Antibody variants against a DUF2203 domain-containing protein

An arginine projecting from a helix was the most distinctive residue of this site on the target, a DUF2203 domain-containing protein from Bacillales. Around it lay hydrophobic side chains mixed with glutamates and lysines. The structures and binding effects described here were computed, and only experiments could confirm them.

Target sequence: MDVRLFTLAEANALLPELKIQLARLQALVRELEHRLEALHLKKKEYRKRKHAGSGGRPEYGTEDPFFLDESRIEFLRMEAELIIGNFKRNGVLLKSVFPGLLDFPSVVDGKQVLICWKEGEERATCYHGWHDGYQGRRPHPDA

Starting antibody Fv, numbered sequentially along each chain: VH: QVQLVQSGAEVKKPGASVKVSCKAFGYTFTGGFIHWVRQAPGQGLEWVGWINPYDGITNYAQKFQGRVTMTRDTSISTAYMELSRLRSDDTAVYYCARSDIILFDFQIWGQGTMVTVSS VL: DIQMTQSPSSVSASVGDRVTIACRASESNRFRLNWYQQRPGKAPQLLIYAGSIRASGVPSRFSGSGSGTDFTLTINSLQPEDFATYYCQQVNPYSSTFGGGTKLEIK

A model of the two together, with the target as the first chain:
Amino acid sequence: MDVRLFTLAEANALLPELKIQLARLQALVRELEHRLEALHLKKKEYRKRKHAGSGGRPEYGTEDPFFLDESRIEFLRMEAELIIGNFKRNGVLLKSVFPGLLDFPSVVDGKQVLICWKEGEERATCYHGWHDGYQGRRPHPDA
Amino acid sequence: QVQLVQSGAEVKKPGASVKVSCKAFGYTFTGGFIHWVRQAPGQGLEWVGWINPYDGITNYAQKFQGRVTMTRDTSISTAYMELSRLRSDDTAVYYCARSDIILFDFQIWGQGTMVTVSS
Amino acid sequence: DIQMTQSPSSVSASVGDRVTIACRASESNRFRLNWYQQRPGKAPQLLIYAGSIRASGVPSRFSGSGSGTDFTLTINSLQPEDFATYYCQQVNPYSSTFGGGTKLEIK
Repeated sequence: MDVRLFTLAEANALLPELKIQLARLQALVRELEHRLEALHLKKKEYRKRKHAGSGGRPEYGTEDPFFLDESRIEFLRMEAELIIGNFKRNGVLLKSVFPGLLDFPSVVDGKQVLICWKEGEERATCYHGWHDGYQGRRPHPDA
Repeated sequence: QVQLVQSGAEVKKPGASVKVSCKAFGYTFTGGFIHWVRQAPGQGLEWVGWINPYDGITNYAQKFQGRVTMTRDTSISTAYMELSRLRSDDTAVYYCARSDIILFDFQIWGQGTMVTVSS
Repeated sequence: DIQMTQSPSSVSASVGDRVTIACRASESNRFRLNWYQQRPGKAPQLLIYAGSIRASGVPSRFSGSGSGTDFTLTINSLQPEDFATYYCQQVNPYSSTFGGGTKLEIK
């Protein structure tokens, strides 16, 4: 599969939609983490009641009491994967979710590079080599 | 039907290299990481590293740095692991597996490829 | 690197028994711990992800618990197909470490 190459202008034209998708992804991941923590606490409390014999329902013959919770978590994971796929379909590299960090394949001075945007920046203005990462970024000549 | 299918068993001499393939079916090849895990006879699982098939970026376990190379060919949905300067303790079944990029669980495994290194 | 300590290394049990397998990580990774089942001669299969969530198709007799550094896998009412080797795994974006495994044998 050929890598899509962006000019700085093309990257910045796509960025508003990518920001919306990133915010959706971030919300899904936060919800997923919240539900995982809540489920852990539910399971811990369920075991305490069963062990203590505090008049809880009999364990034998009981349906899976966490099936719906676990199904919801799996569904949130699937939704997150779909959004991650949107970045990939646009040819954009999602390098970090918290904070958001997006790379756009590009060419500067005949070299393949990555135009870099970090969450909080209004526009993409920098690039770096494929192996340099965010810390090695430099101002883009067209910025 | 989501599936990973690996190349066949290999017998190698010490000092040689081996290249194992892992072909993906029934899902988007570039939608998750491909990991390699090995298992010496009678031993546990040992993670070797991963490749992101989308961009070809790799991350190797420290033990294998300098001896392993992971590549992919997206046109045929295939990942490769090459291990060089083989020695007898590299004898193992080598598995490929796919993970998501959020929780990193290995959802789908290949059938394994036996690599035997003997003098 | 995260070290994973898994115990016991083996256990003998009968059909119908309850078995608990423990896994301890040297560092906390909250809930990024997975459990795998490996039947003889087969590839591993995912049982539990995120410390406690059953993978699709996994029977309810399997349960995972724990967070932080201490995790357990419990199998209630063992079935003949459950005699296998079990591995815990801790993951992060940079590495993965498996526990040493627990072989569950028929008594």

In the starting model that arginine, target Arg77, formed salt bridges with heavy-chain Asp100 and Asp105 and lay against heavy-chain Leu103 and light-chain Tyr49. Each mutant was built from and compared with the best design so far, called the reference.

Light-chain Ile53Tyr was predicted to diminish binding. The isoleucine, in CDR-L2, nestled among target Leu36, Leu39, Glu70 and Ile73. The mutant could not be placed reliably, so it is only an inference that a tyrosine ring was too bulky for this space between helices.

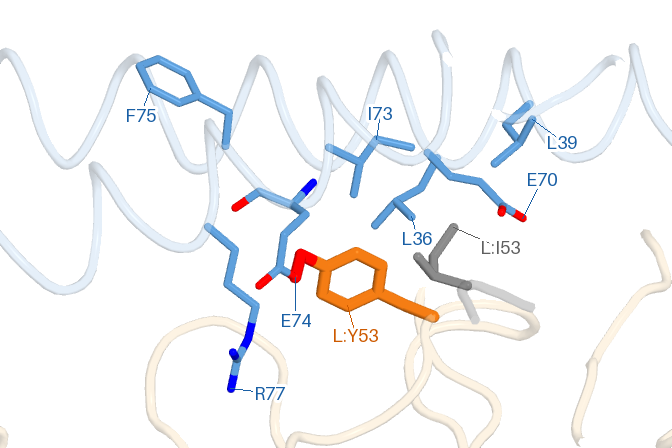
Light-chain Ile53Tyr near target Leu36, Leu39, Glu70 and Ile73, with the old side chain gray, the new one orange and target residues blue. Dashes in these pictures mark polar contacts in a single prediction; the text counts only contacts that most of the models share.

Heavy-chain Ile101Phe gave a large predicted gain and became the reference. In CDR-H3, the isoleucine had rested on target Ile84, whereas phenylalanine reached both Ile84 and Lys88, probably covering more nonpolar surface. The light chain also adjusted: its Arg30, Phe31 and Tyr49 gained contacts with target Glu33, His40 and Glu74, respectively, while its Arg54 lost a salt bridge to Glu70.

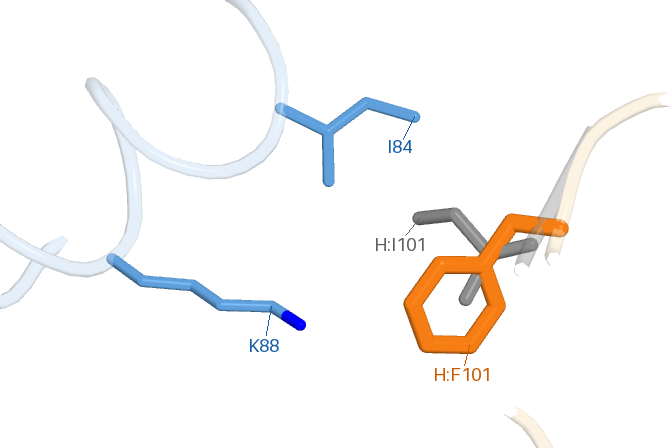
Heavy-chain Ile101Phe with target Ile84 and Lys88.

With heavy-chain Ile102Leu, predicted affinity was much lower. This CDR-H3 isoleucine sat against target Arg77 and Ala80, but leucine only grazed Ala80 and its surroundings, and new contacts elsewhere did not compensate. Since the two side chains are isomers, the position of the branch probably mattered.

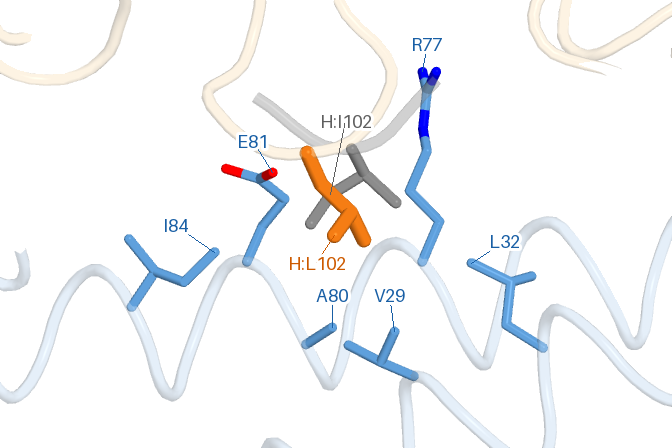
Heavy-chain Ile102Leu among target Arg77, Ala80, Glu81 and Ile84.

Heavy-chain Gly31Ala + light-chain Arg32Ser was expected to hurt badly. The CDR-H1 glycine had brushed target Lys88, and the CDR-L1 arginine had paired with target Glu33. No dependable complex emerged, and the effect of the added methyl group could not be separated from that of removing the arginine.

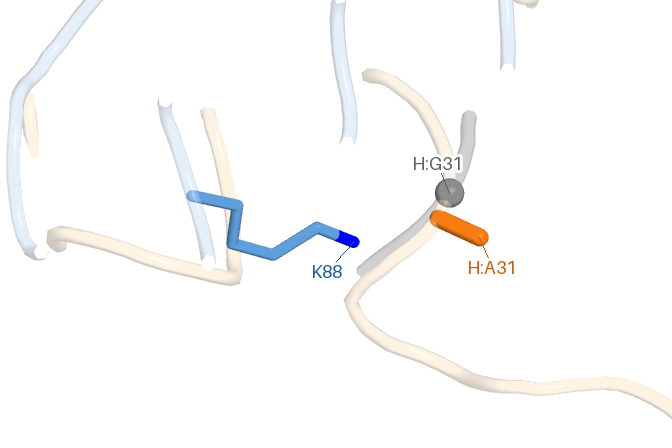
Heavy-chain Gly31Ala beside target Lys88.

Heavy-chain Gln107Trp brought a large predicted loss. The CDR-H3 glutamine had made only glancing contact with target Arg77, and the mutant's binding geometry was uncertain, so the contacts did not explain the result.

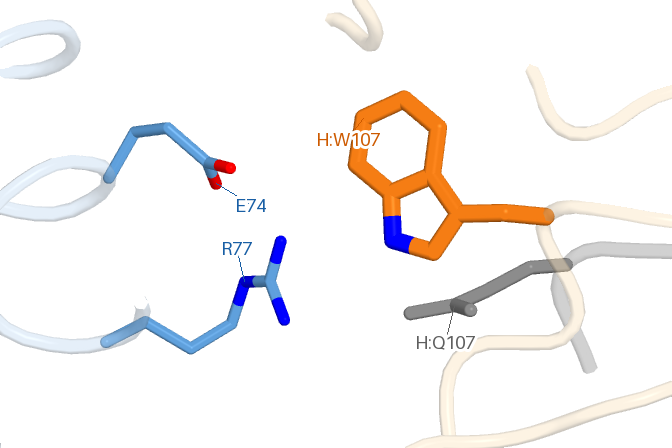
Heavy-chain Gln107Trp with target Glu74 and Arg77.

Heavy-chain Leu103Trp was predicted to diminish binding sharply. The CDR-H3 leucine lay against target Arg77. The mutant had no trustworthy placement, but a large indole may have crowded the residues gathered around that arginine.

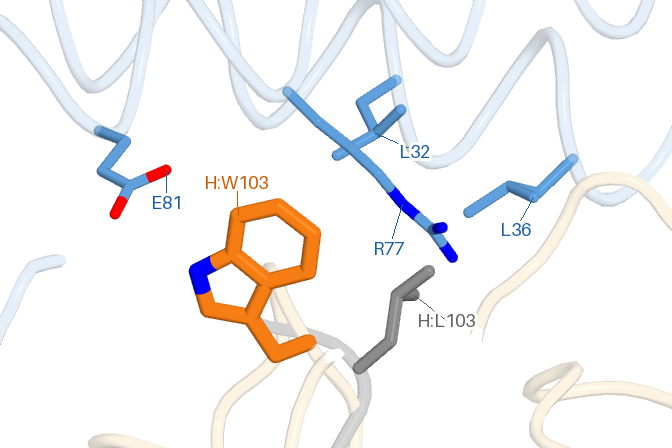
Heavy-chain Leu103Trp among target Leu32, Leu36, Arg77 and Glu81.

Light-chain Arg32Trp left predicted affinity essentially unchanged and was not kept. The salt bridge to target Glu33 gave way to a faint contact, and light-chain Ala50 parted from target Leu36. The bridge therefore seemed dispensable, at least with a large side chain in its place.

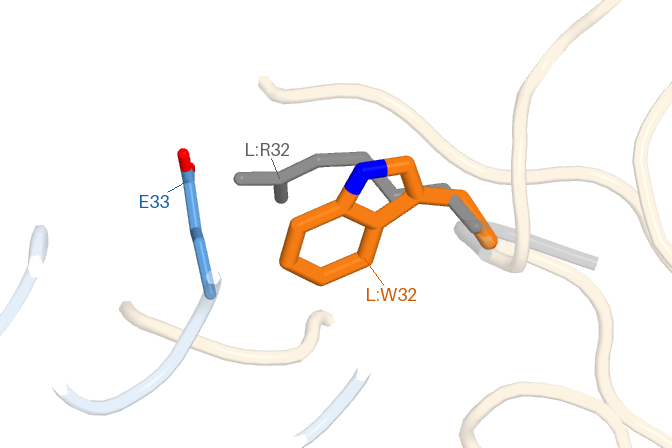
Light-chain Arg32Trp beside target Glu33.

For heavy-chain Tyr54Ser + Asp105Pro, the predicted loss was large. The CDR-H2 tyrosine had leaned on target Lys88 and Leu93 and hydrogen-bonded to the Val92 backbone, while the CDR-H3 aspartate had paired with Arg77. Serine lacks the ring, and proline lacks the charge and constrains a loop. Either could have been responsible, and the mutant gave no reliable complex.

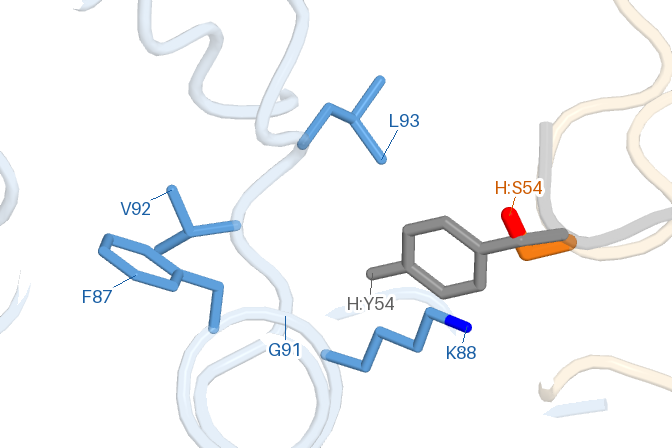
Heavy-chain Tyr54Ser, overlaid on the earlier design's pose, with target Lys88, Val92 and Leu93.

Heavy-chain Ile57Asp was predicted to boost binding and was carried forward. The CDR-H2 isoleucine had scarcely reached Lys95, on a target strand, whereas aspartate formed a salt bridge with it. Heavy-chain Asp55 now paired with that lysine too, suggesting that charge complementarity drove the gain.

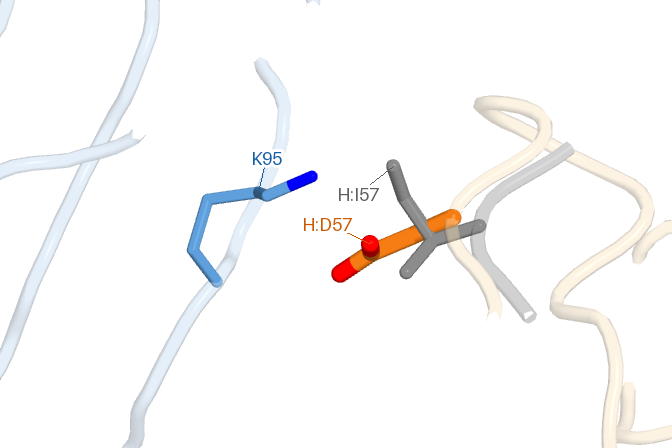
Heavy-chain Ile57Asp beside target Lys95.

Heavy-chain Asp55Thr + light-chain Asn29Val was expected to help, and this mutant became the reference. In CDR-H2, threonine kept the contact with target Leu93 and rested against Lys95 instead of forming a salt bridge. With heavy-chain Asp57 present, a second carboxylate may have been unnecessary. The CDR-L1 position had no persistent target contact before or after, but it could have shaped its loop, so neither substitution could take the credit alone.

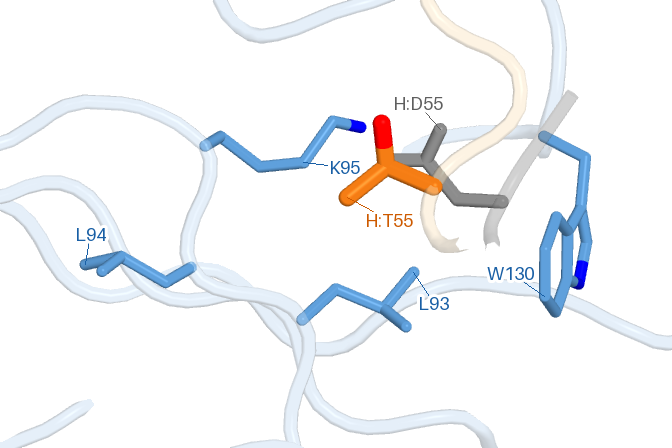
Heavy-chain Asp55Thr with target Leu93, Leu94 and Lys95.

Heavy-chain Tyr54Thr lowered predicted affinity. Tyrosine had covered target Lys88, Val92 and Leu93 and bonded to the Val92 backbone, whereas threonine merely skimmed Leu93 and was apparently too short. Heavy-chain Thr55 also lost its contact with Leu93, and heavy-chain Phe101 its backbone hydrogen bond to target Glu81.

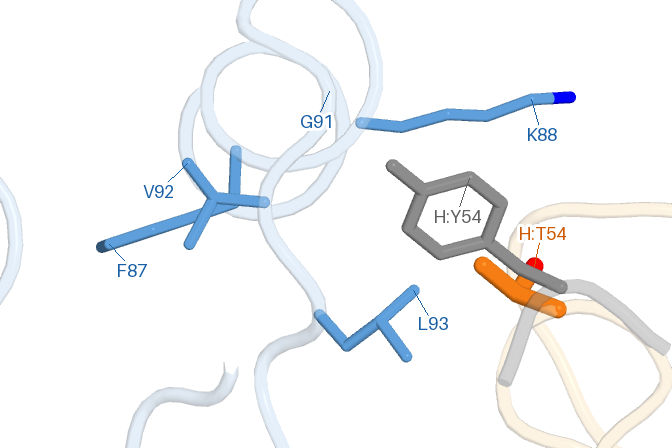
Heavy-chain Tyr54Thr with target Lys88, Val92 and Leu93.

Light-chain Ile53Gln produced a large predicted loss. Isoleucine contacted target Leu39, Glu70 and Ile73 in this reference, and glutamine kept Glu70 but traded the others for Leu36. Contacts shifted elsewhere too, including loss of the salt bridge between light-chain Arg30 and target Glu33. A polar amide probably suited this largely hydrophobic patch poorly.

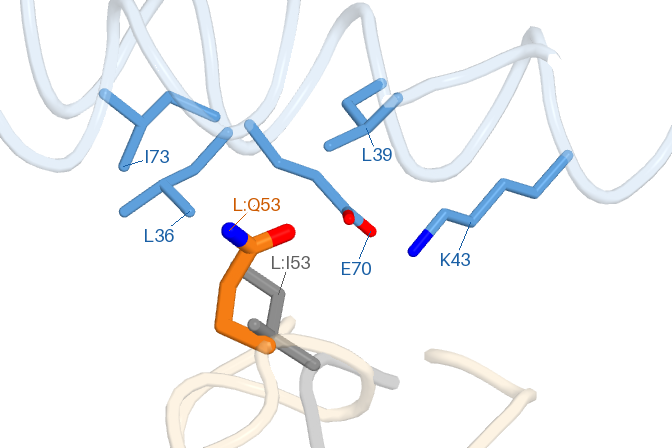
Light-chain Ile53Gln among target Leu36, Leu39, Glu70 and Ile73.

With heavy-chain Leu103Lys + light-chain Ser52Asn, predicted affinity was far lower. The leucine had touched target Leu32 and Arg77, and the CDR-L2 serine had hydrogen-bonded to target Lys43 through both backbone and side chain. Arg77 might have repelled the new lysine, but the mutant's placement was uncertain and neither substitution was tested alone.

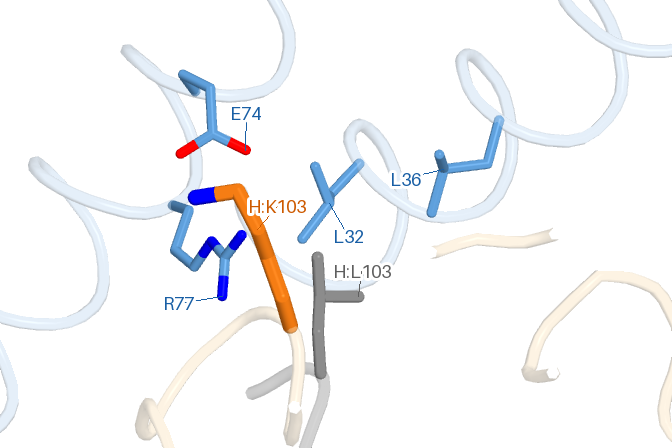
Heavy-chain Leu103Lys, overlaid on the earlier design's pose, with target Leu32, Leu36, Glu74 and Arg77.

Heavy-chain Gly31Arg + Tyr54Glu was expected to hurt. Like the glycine, arginine only brushed target Glu81, adding a faint contact with Leu82 but no salt bridge. Glutamate still reached target Lys88 and Leu93 but lost the packing and hydrogen bond at Val92. That fitted a preference for tyrosine, although the arginine may have contributed.

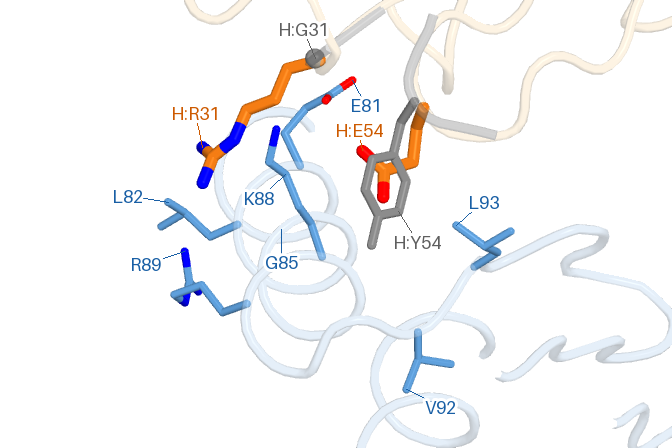
Heavy-chain Gly31Arg + Tyr54Glu with target Glu81, Leu82, Lys88, Val92 and Leu93.

The best design overall carried heavy-chain Asp55Thr + Ile57Asp + Ile101Phe and light-chain Asn29Val, and its predicted affinity was much higher than that of the start.

Final sequence: VH: QVQLVQSGAEVKKPGASVKVSCKAFGYTFTGGFIHWVRQAPGQGLEWVGWINPYTGDTNYAQKFQGRVTMTRDTSISTAYMELSRLRSDDTAVYYCARSDFILFDFQIWGQGTMVTVSS VL: DIQMTQSPSSVSASVGDRVTIACRASESVRFRLNWYQQRPGKAPQLLIYAGSIRASGVPSRFSGSGSGTDFTLTINSLQPEDFATYYCQQVNPYSSTFGGGTKLEIK

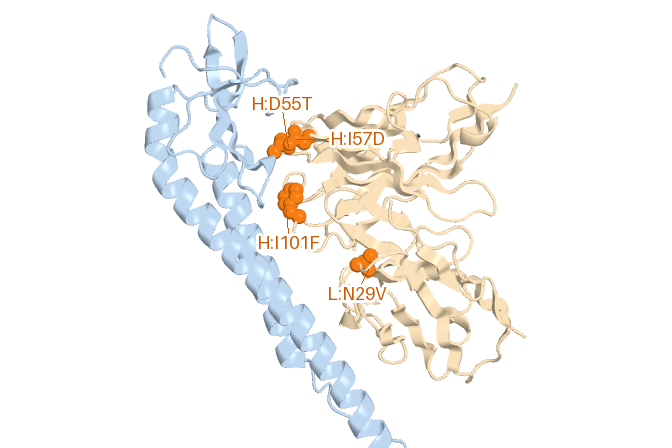
The whole final complex, with the target pale blue, the binder pale orange and side chains that differ from the start as orange spheres.

The predictions favored a binder that surrounded target Arg77 with heavy-chain aspartates at 100 and 105 and the aliphatic Ile102 and Leu103, while placing an aromatic ring at heavy-chain 101 on target Ile84. Near the target strand, they favored heavy-chain Tyr54 reaching the Val92 backbone and an acidic heavy-chain residue 57 facing Lys95. Heavy-chain Thr55 and light-chain Val29 were supported only as a pair. In the light chain, a compact hydrophobic residue at 53 suited target Leu39 and Ile73, whereas position 32 accepted tryptophan as well as arginine. The changes to avoid, by these predictions, were tryptophan at heavy-chain 103 or 107, altered branching at heavy-chain 102, a short side chain at heavy-chain 54, and a bulky or polar one at light-chain 53.